Nanobody substitutions against an unannotated freshwater metagenome protein

Target sequence: MLRDDADALDQLAETEFAAHEPLSLEIARLEKLPKAIRTRVLRLAIYAAGAPTGSLGADHITPIEAFITDWSGQGPSDLPGGVRVSRISGRLSLSR

Starting nanobody (VHH) sequence: QVQLQESGGGLVQPGGSLRLSCAASGSTFIPAFMGWYRQDPGKGRELVALINVAGTANYAGSVKGRFTISRDNAKNTVYLEMSSLKPEDTAVYYCNAILLIGGGGALSFWGQGTQVTVSS

The two are predicted to dock like this:
């Protein structure tokens, strides 16, 4: 059932995020993840940085994923709630 | 709707201890993460500690070895045992809960904060 598969992906992402420094994620680890897990980890990290409940859409996540999968030296991305995400020294850094 | 209720803040002397508690009510699901953040005057907000359902904990370097986060999943409650407190630990401490709502969605909830003051 599709719901059972989504719950499994959520649990895998939970476990993966718990293994990171929560506001400084290692790009090399994120790069190796399947997209379905990586995007879930990114949402968890952004909420942990202080983004408001229900504020994140695909248009917020796509630029952040590009820091990992399509890196060309882009500047920081500003997200709801004053959360800022940047790639610094091989890490995805989240601040508020 | 999920509500977070913090307790245990207060005034304590350097070297002292406090135990913060935060209960999440109104949720039919166990939060995937619960955690503590702090914001002191003139400084930015800082993650202090975060803990998942399985009990895996992460700490800010500045509190590692002095603070312990734990959770009681049956009560949807997170605790922060703070020991060897220093004046630089003075801050408003905020509780956070992150719920997974399926389909890759998540919700984040925050408490109103509790003051911790470490002063002689």
């Amino acid at each position: 059932m599709l719901r059972d598969d989504a719950d499994a992906l959520d649990q895998l992402a939970e476990t993966e995020f718990a293994a990171h420094e929560p506001l400084s994620l290692e790009i090399a680890r994120l790069e190796k993840l399947p997209k379905a897990i990586r995007t879930r980890v990114l949402r968890l990290a952004i909420y942990a940085a202080g983004a408001p409940t229900g504020s994140l859409g695909a248009d917020h996540i796509t630029p952040i994923e590009a820091f990992i999968t399509d890196w060309s030296g882009q500047g920081p991305s500003d997200l709801p709630g004053g959360v800022r995400v940047s790639r610094i020294s091989g890490r995805l850094s989240l601040s508020r | 709707q999920v509500q977070l209720q913090e307790s245990g803040g207060g005034l304590v002397q350097p070297g002292g201890s406090l135990r913060l508690s935060c209960a999440a009510s109104g949720s039919t699901f166990i939060p995937a993460f619960m955690g503590w953040y702090r914001q002191d005057p003139g400084k930015g907000r800082e993650l202090v500690a975060l803990i998942n359902v399985a009990g895996t904990a992460n700490y800010a370097g500045s509190v590692k070895g002095r603070f312990t986060i734990s959770r009681d999943n049956a009560k949807n409650t997170v605790y922060l045992e703070m020991s060897s407190l220093k004046p630089e630990d003075t801050a408003v401490y905020y509780c956070n809960a992150i719920l997974l709502i399926g389909g890759g969605g998540a919700l984040s909830f925050w408490g109103q904060g509790t003051q911790v003051t470490v002063s002689s």

The target is an unannotated protein from a freshwater metagenome, possibly a single domain of it. The site spans a helix carrying D10, E14, F17 and A18, the following loop with E21, P22 and L23, and a second helix with L44, Y47 and A48. At the start, the nanobody's CDR1 lies around target E14, CDR2 around target A18 and P22, and CDR3 along the second helix. Both chains are numbered sequentially, without an antibody numbering scheme.

All structures and binding effects here are computed, and none has been measured. Each variant is made from, and compared with, the best design so far, called the working design. Substitutions are always in the binder.

The A106G variant is predicted to lose affinity. Binder A106, in CDR3, rests against target Y47, and with glycine the complex cannot be modelled reliably. Removing the methyl group probably costs that packing and loosens an already glycine-rich loop.

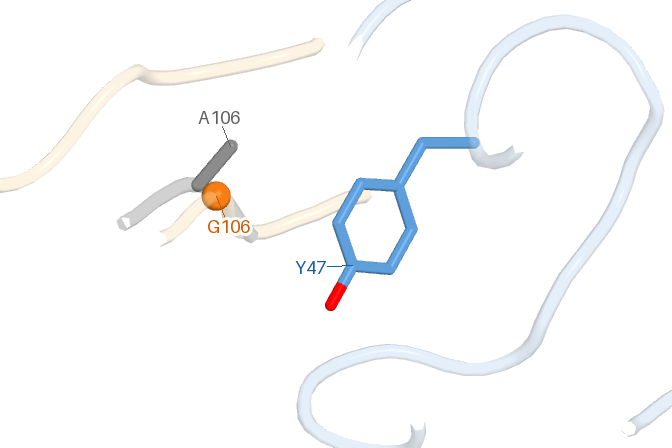
A106G is shown beside target Y47, with the old side chain gray, the new one orange and target residues blue, as in all close-ups. These views use one predicted model apiece and draw its polar contacts as dashes; the text goes by what most predictions agree on, which may be fewer bonds.

V53R/T56I makes for an essentially unchanged binder in the prediction. In CDR2, V53 only grazes target E14, whereas arginine forms a salt bridge with it. I56 packs against target A18 as threonine does, but binder N52 loses its packing there. The gain and loss may cancel, and the starting sequence remains the working design.

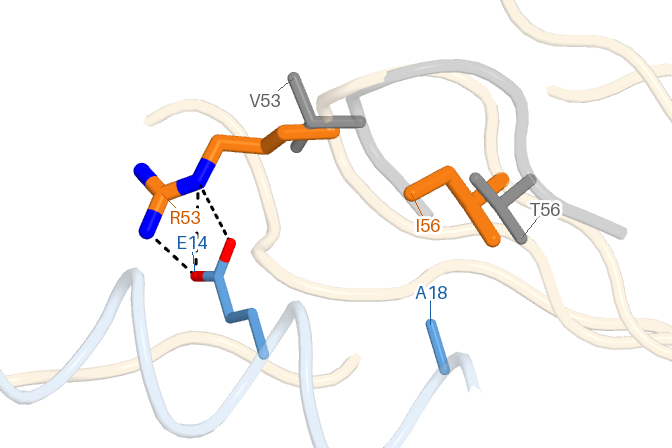
T56I and V53R are shown with target E14 and A18.

F33M/L50R/N58S/S108G is expected to bind far worse. Binder F33 and L50 cover a largely nonpolar patch around target F17, N58 hydrogen-bonds to the backbone of target A18, and S108 lies against target Y47. No dependable binding mode remains. Arginine on the nonpolar patch is a plausible cause, though it is not tested alone.

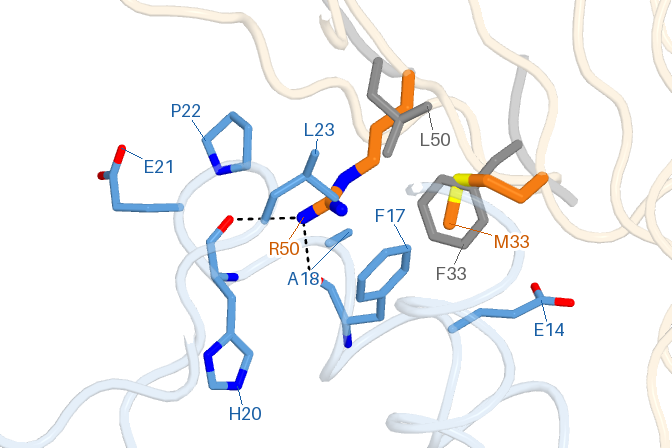
L50R and F33M are shown with target E14, F17, A18 and P22.

With G102N, the binder appears in the model to bind far less tightly. G102 in CDR3 only brushes target D10, yet the variant has no reliable placement. So slight a contact does not explain the loss, which may involve the shape of the loop.

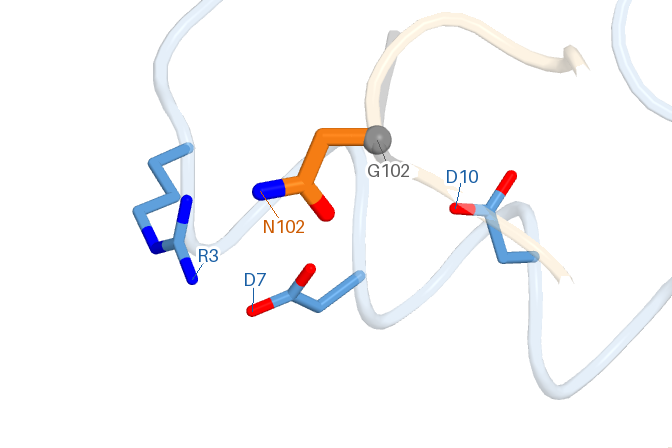
G102N is shown with target R3, D7 and D10.

With Y59Q/G102A/A106V/L107I included, the binder is predicted to fall far short of the working design. Binder Y59 and G102 are peripheral, while A106 and L107 pack against target Y47 and T53. The modelled complex becomes uncertain. Adjacent β-branched residues could distort CDR3, but their effect cannot be separated from the rest.

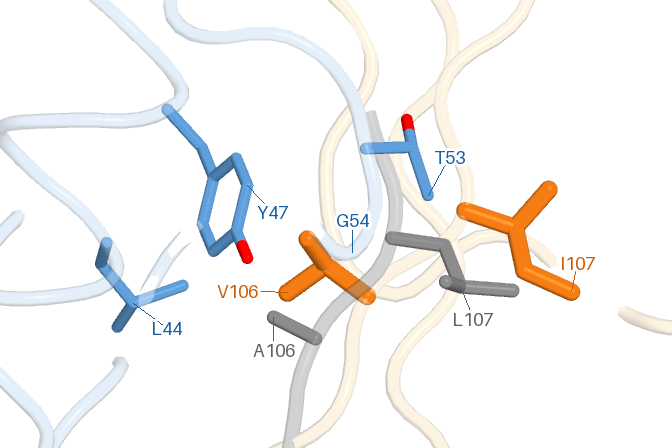
A106V and L107I are shown with target L44, Y47, T53 and G54.

Predicted binding deteriorates sharply after V53L/I98T/G104N/S108D, leaving no credible pose. Binder V53 and G104 make only marginal contacts, but I98 packs against target Y47 and A48, and S108 against target Y47. A smaller, polar threonine and a charged aspartate may be poor partners for that surface.

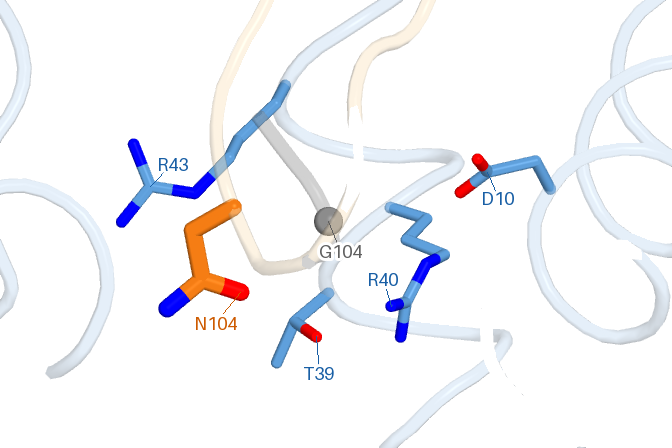
G104N is shown with target D10, T39, R40 and R43.

The F33V/N58S variant is predicted to gain affinity. In CDR1, F33 spreads over target E14, F17, A18 and L44, whereas valine sits against F17 and A48. In CDR2, serine keeps the packing on target P22 and trades asparagine's hydrogen bond to the A18 backbone for one to the L23 backbone.

The whole nanobody shifts. Binder A32 reaches target L44, and binder L50 reaches target L23 and A48. Some framework packing is lost, but binder R45 is no longer close to the like charge of target R96. The smaller side chains seem to allow a better fit, though neither can take the credit alone. This becomes the working design.

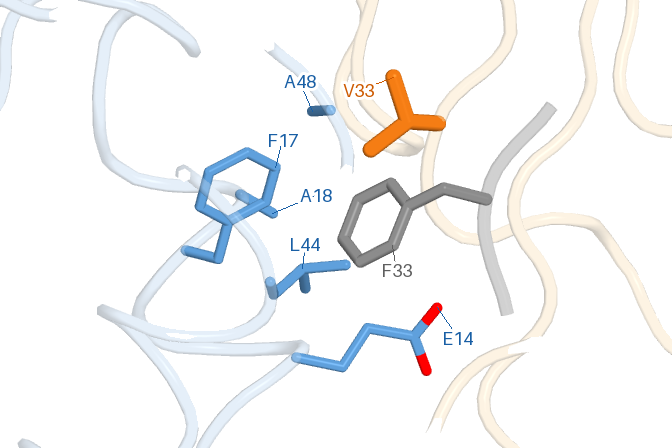
F33V is shown with target E14, F17, A18, L44 and A48.

V33K/N52F makes for a much worse binder in the prediction, with no trustworthy pose. Lysine brings a charge to the nonpolar spot that valine fills between target F17 and A48. Binder N52 now hydrogen-bonds to the backbone of target A18 and H20, which a phenylalanine side chain cannot do. Either change could be responsible.

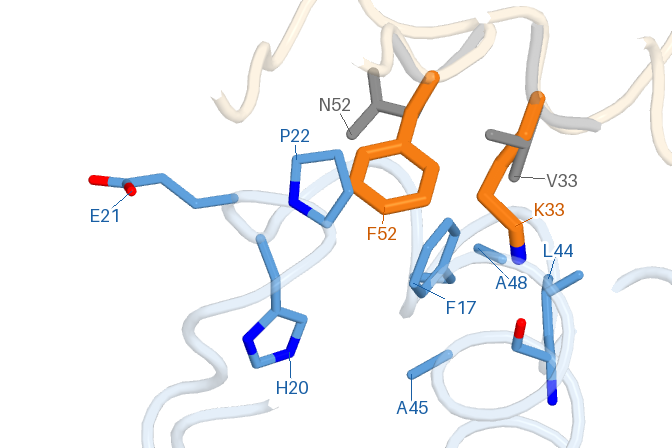
N52F and V33K are laid onto the earlier design's pose, with target F17, H20, L44 and A48.

V33I/S58N/L100I/A106W is expected to bind far worse. It enlarges binder V33, S58 and A106, which face target F17, L23 and Y47 respectively, and moves the branch point of L100, which packs against target E14 and L44. The model finds no convincing complex, perhaps because these contacts leave little spare room.

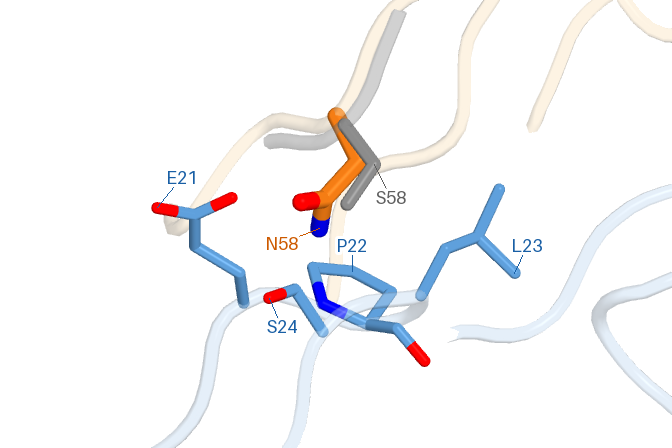
S58N is laid onto the earlier design's pose, with target E21, P22, L23 and S24.

With G102L/G103S, the modelled binder appears to bind much less tightly and has no settled position. In the working design, both CDR3 glycines hydrogen-bond to target D10 through their backbones. These side chains may disfavor the loop conformation that makes those bonds.

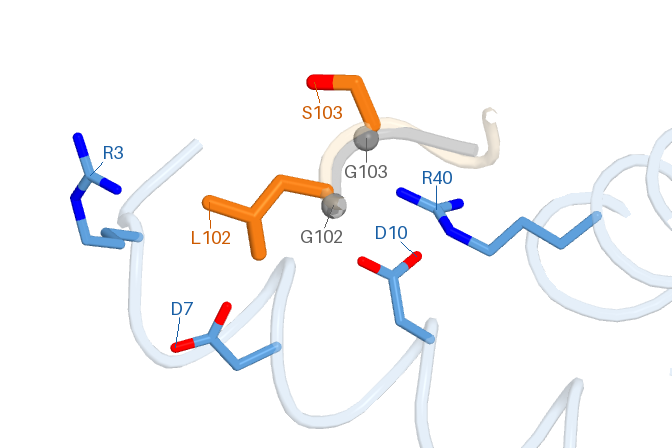
G102L and G103S are shown with target R3, D7, D10 and R40.

With A32Y/T56Y/S58Q/G103Y included, the binder is predicted to underperform the working design. Binder Y32 gives up alanine's contact with target L44 but packs against F17 and A18 and hydrogen-bonds to the E14 and A18 backbones. Y56 moves from target E21 to A19, Q58 keeps target L23 but loses P22, and Y103 retains the backbone bond to target D10. Meanwhile, binder V33 loses its packing and Y37 its hydrogen bond to target A48. The added bulk seems to win new contacts at the expense of central ones.

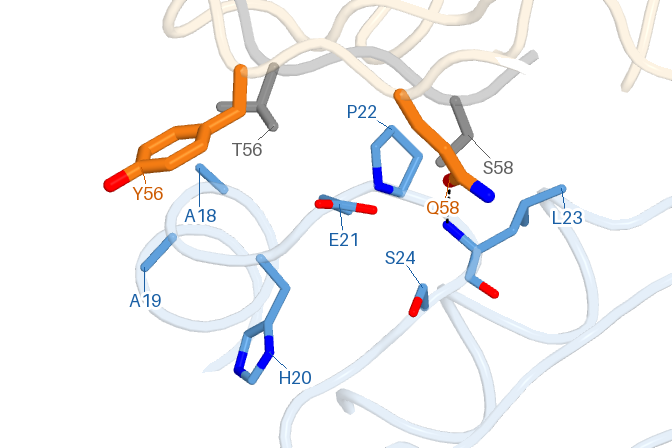
S58Q and T56Y are shown with target A19, E21, P22 and L23.

Predicted binding deteriorates severely after N52Q. Asparagine packs against target F17 and A18 and hydrogen-bonds to the A18 and H20 backbones, while glutamine yields no reliable complex. The amide is the same but sits one methylene farther out, which suggests that reach matters as much as chemistry here.

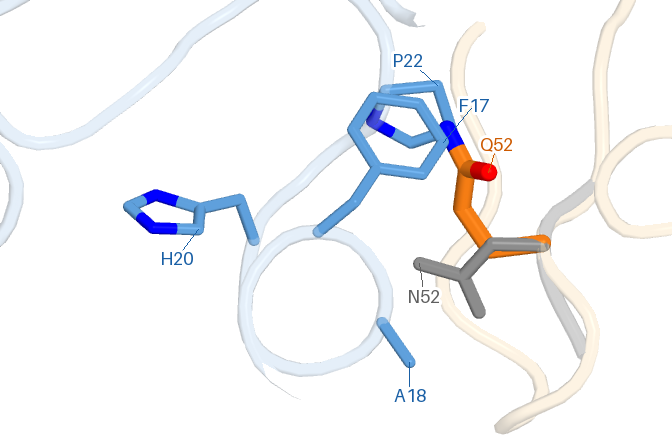
N52Q is laid onto the earlier design's pose, with target F17, A18, H20 and P22.

The V33F/A54D/S58N/A106P variant is predicted to lose much of its affinity, and its placement is uncertain. It restores the starting residues at 33 and 58, puts a charge where binder A54 touches target A18, and constrains CDR3 beside target Y47. The starting design accommodates F33 and N58, so the aspartate or proline probably contributes.

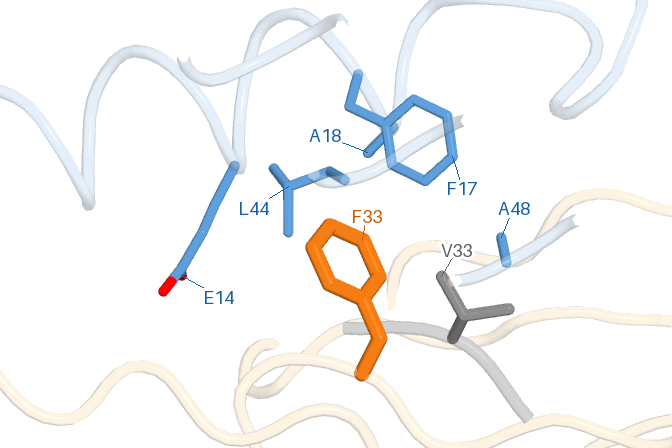
V33F is shown with target E14, F17, A18, L44 and A48.

G102S makes for a worse binder in the prediction. Serine hydrogen-bonds to target D7, replacing glycine's backbone bond to target D10. Binder S108 gains a backbone bond to target T53, but N52 loses its packing on target F17 and S58 its bond to target L23. A small change in CDR3 thus seems to unsettle CDR2.

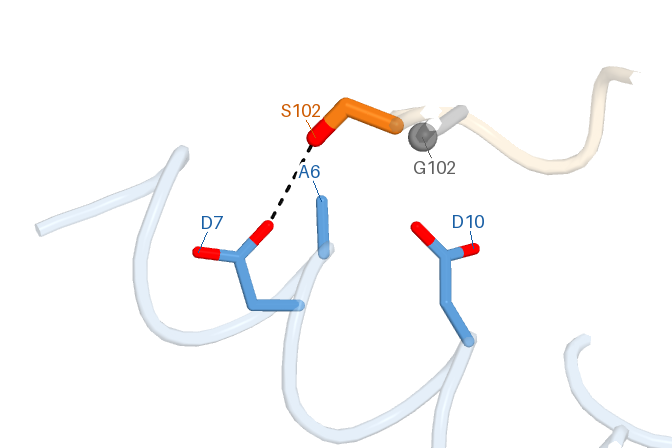
G102S is shown with target A6, D7 and D10.

V33M/G102N is expected to bind far worse, with no dependable pose. Methionine is longer than the valine fitted against target F17 and A48, and asparagine replaces a glycine bonded to target D10. Because G102N alone is damaging in the starting design, this says little about methionine itself.

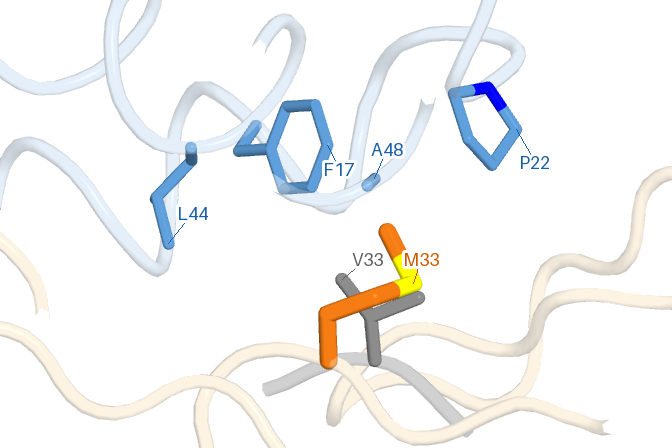
V33M is shown with target F17, P22, L44 and A48.

With I30V/N52K/I98Y/G102N, the binder appears in the model to bind far less tightly, and no clear pose emerges. Binder I30 and I98 touch the target only lightly here, and G102 bonds to target D10. Lysine removes the short amide at 52 that engages the target backbone, a likely contributor given the N52Q result.

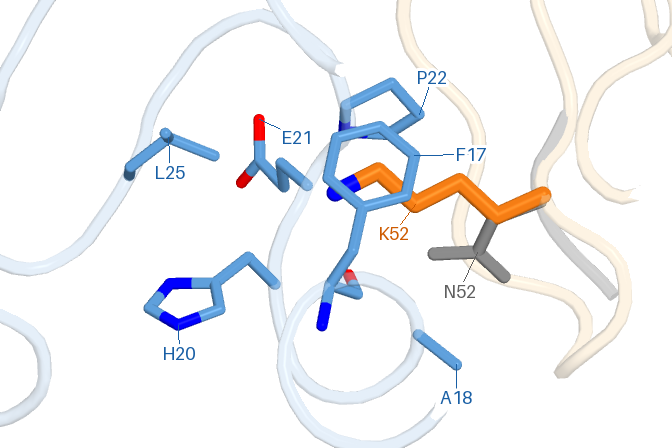
N52K is laid onto the earlier design's pose, with target F17, A18, H20 and P22.

With A32P included, the binder is predicted to outbind the working design by a wide margin. Proline packs against target E14 and L44, just as alanine does. Binder I98 gains packing on target L44 and L100 on target D10, while G103 and G104 lose their backbone bonds to D10. These modest changes hardly account for so large an effect, and proline may also hold CDR1 in a suitable shape. This becomes the working design.

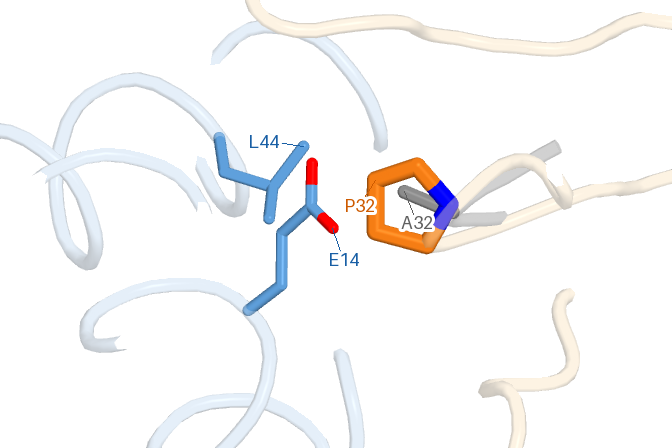
A32P is shown with target E14 and L44.

Predicted binding improves after V53R/T56I/G102N/G104E. Binder R53 replaces a glancing contact at target A18 with a salt bridge to target E14, and I56 keeps threonine's packing on target E21. N102 preserves the backbone bond to target D10, while E104 only skims target R43 and forms no salt bridge. Binder N52 adds a hydrogen bond to the target F17 backbone, and L100 adds a backbone bond to target E14 and packing on R40.

All four substitutions are kept, and none is isolated. V53R/T56I is neutral in the starting design and G102N is harmful there, so their effects seem to depend on the surrounding sequence and pose.

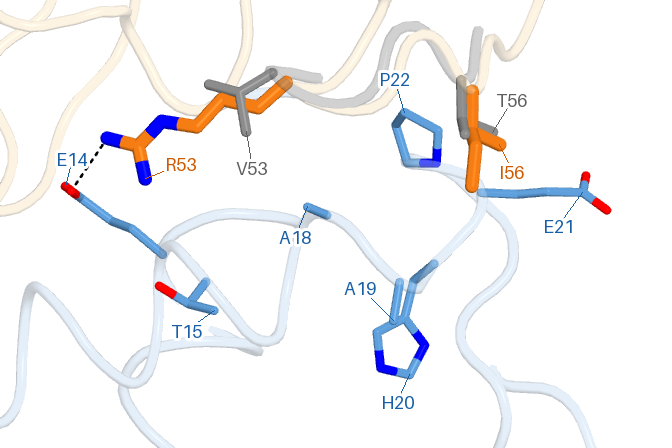
T56I and V53R are shown with target E14, A18 and E21.

The best design overall carries A32P/F33V/V53R/T56I/N58S/G102N/G104E. It has a confidently modelled interface and is predicted to bind far better than the starting nanobody.

Final sequence: QVQLQESGGGLVQPGGSLRLSCAASGSTFIPPVMGWYRQDPGKGRELVALINRAGIASYAGSVKGRFTISRDNAKNTVYLEMSSLKPEDTAVYYCNAILLINGEGALSFWGQGTQVTVSS

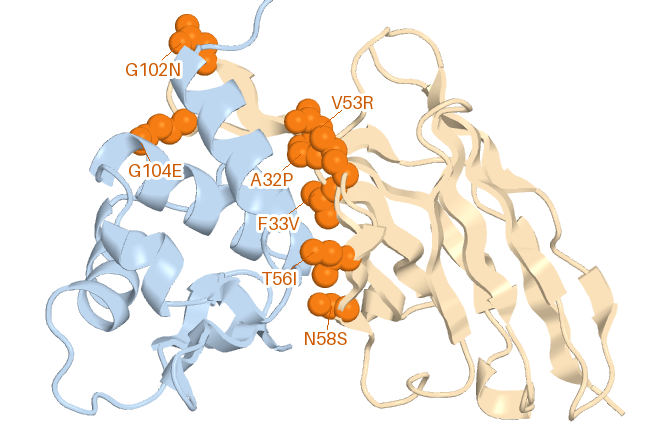
The final complex is shown with the target pale blue, the binder pale orange and side chains that differ from the start as orange spheres.

The predictions favor compact nonpolar side chains over target F17, L44, Y47 and A48. Proline at binder position 32 gives the clearest single gain, with V33, L50, I98, L100 and A106 supplying further packing. Along the target backbone from F17 to L23, they favor short polar residues, namely asparagine at binder position 52 and, alongside V33, serine at 58. At the acidic edge, the best design pairs binder R53 with target E14 and keeps a backbone hydrogen bond from position 102 to target D10.

The predictions argue against lengthening binder N52 or trimming A106 to glycine. Variants that put charge or extra bulk on the nonpolar patch also fare poorly, although always with other substitutions present. Binder position 102 is sensitive, and asparagine is accepted there only in the final combination. Extra hydrogen bonds are not favored when they come at the cost of packing around target F17 and A48.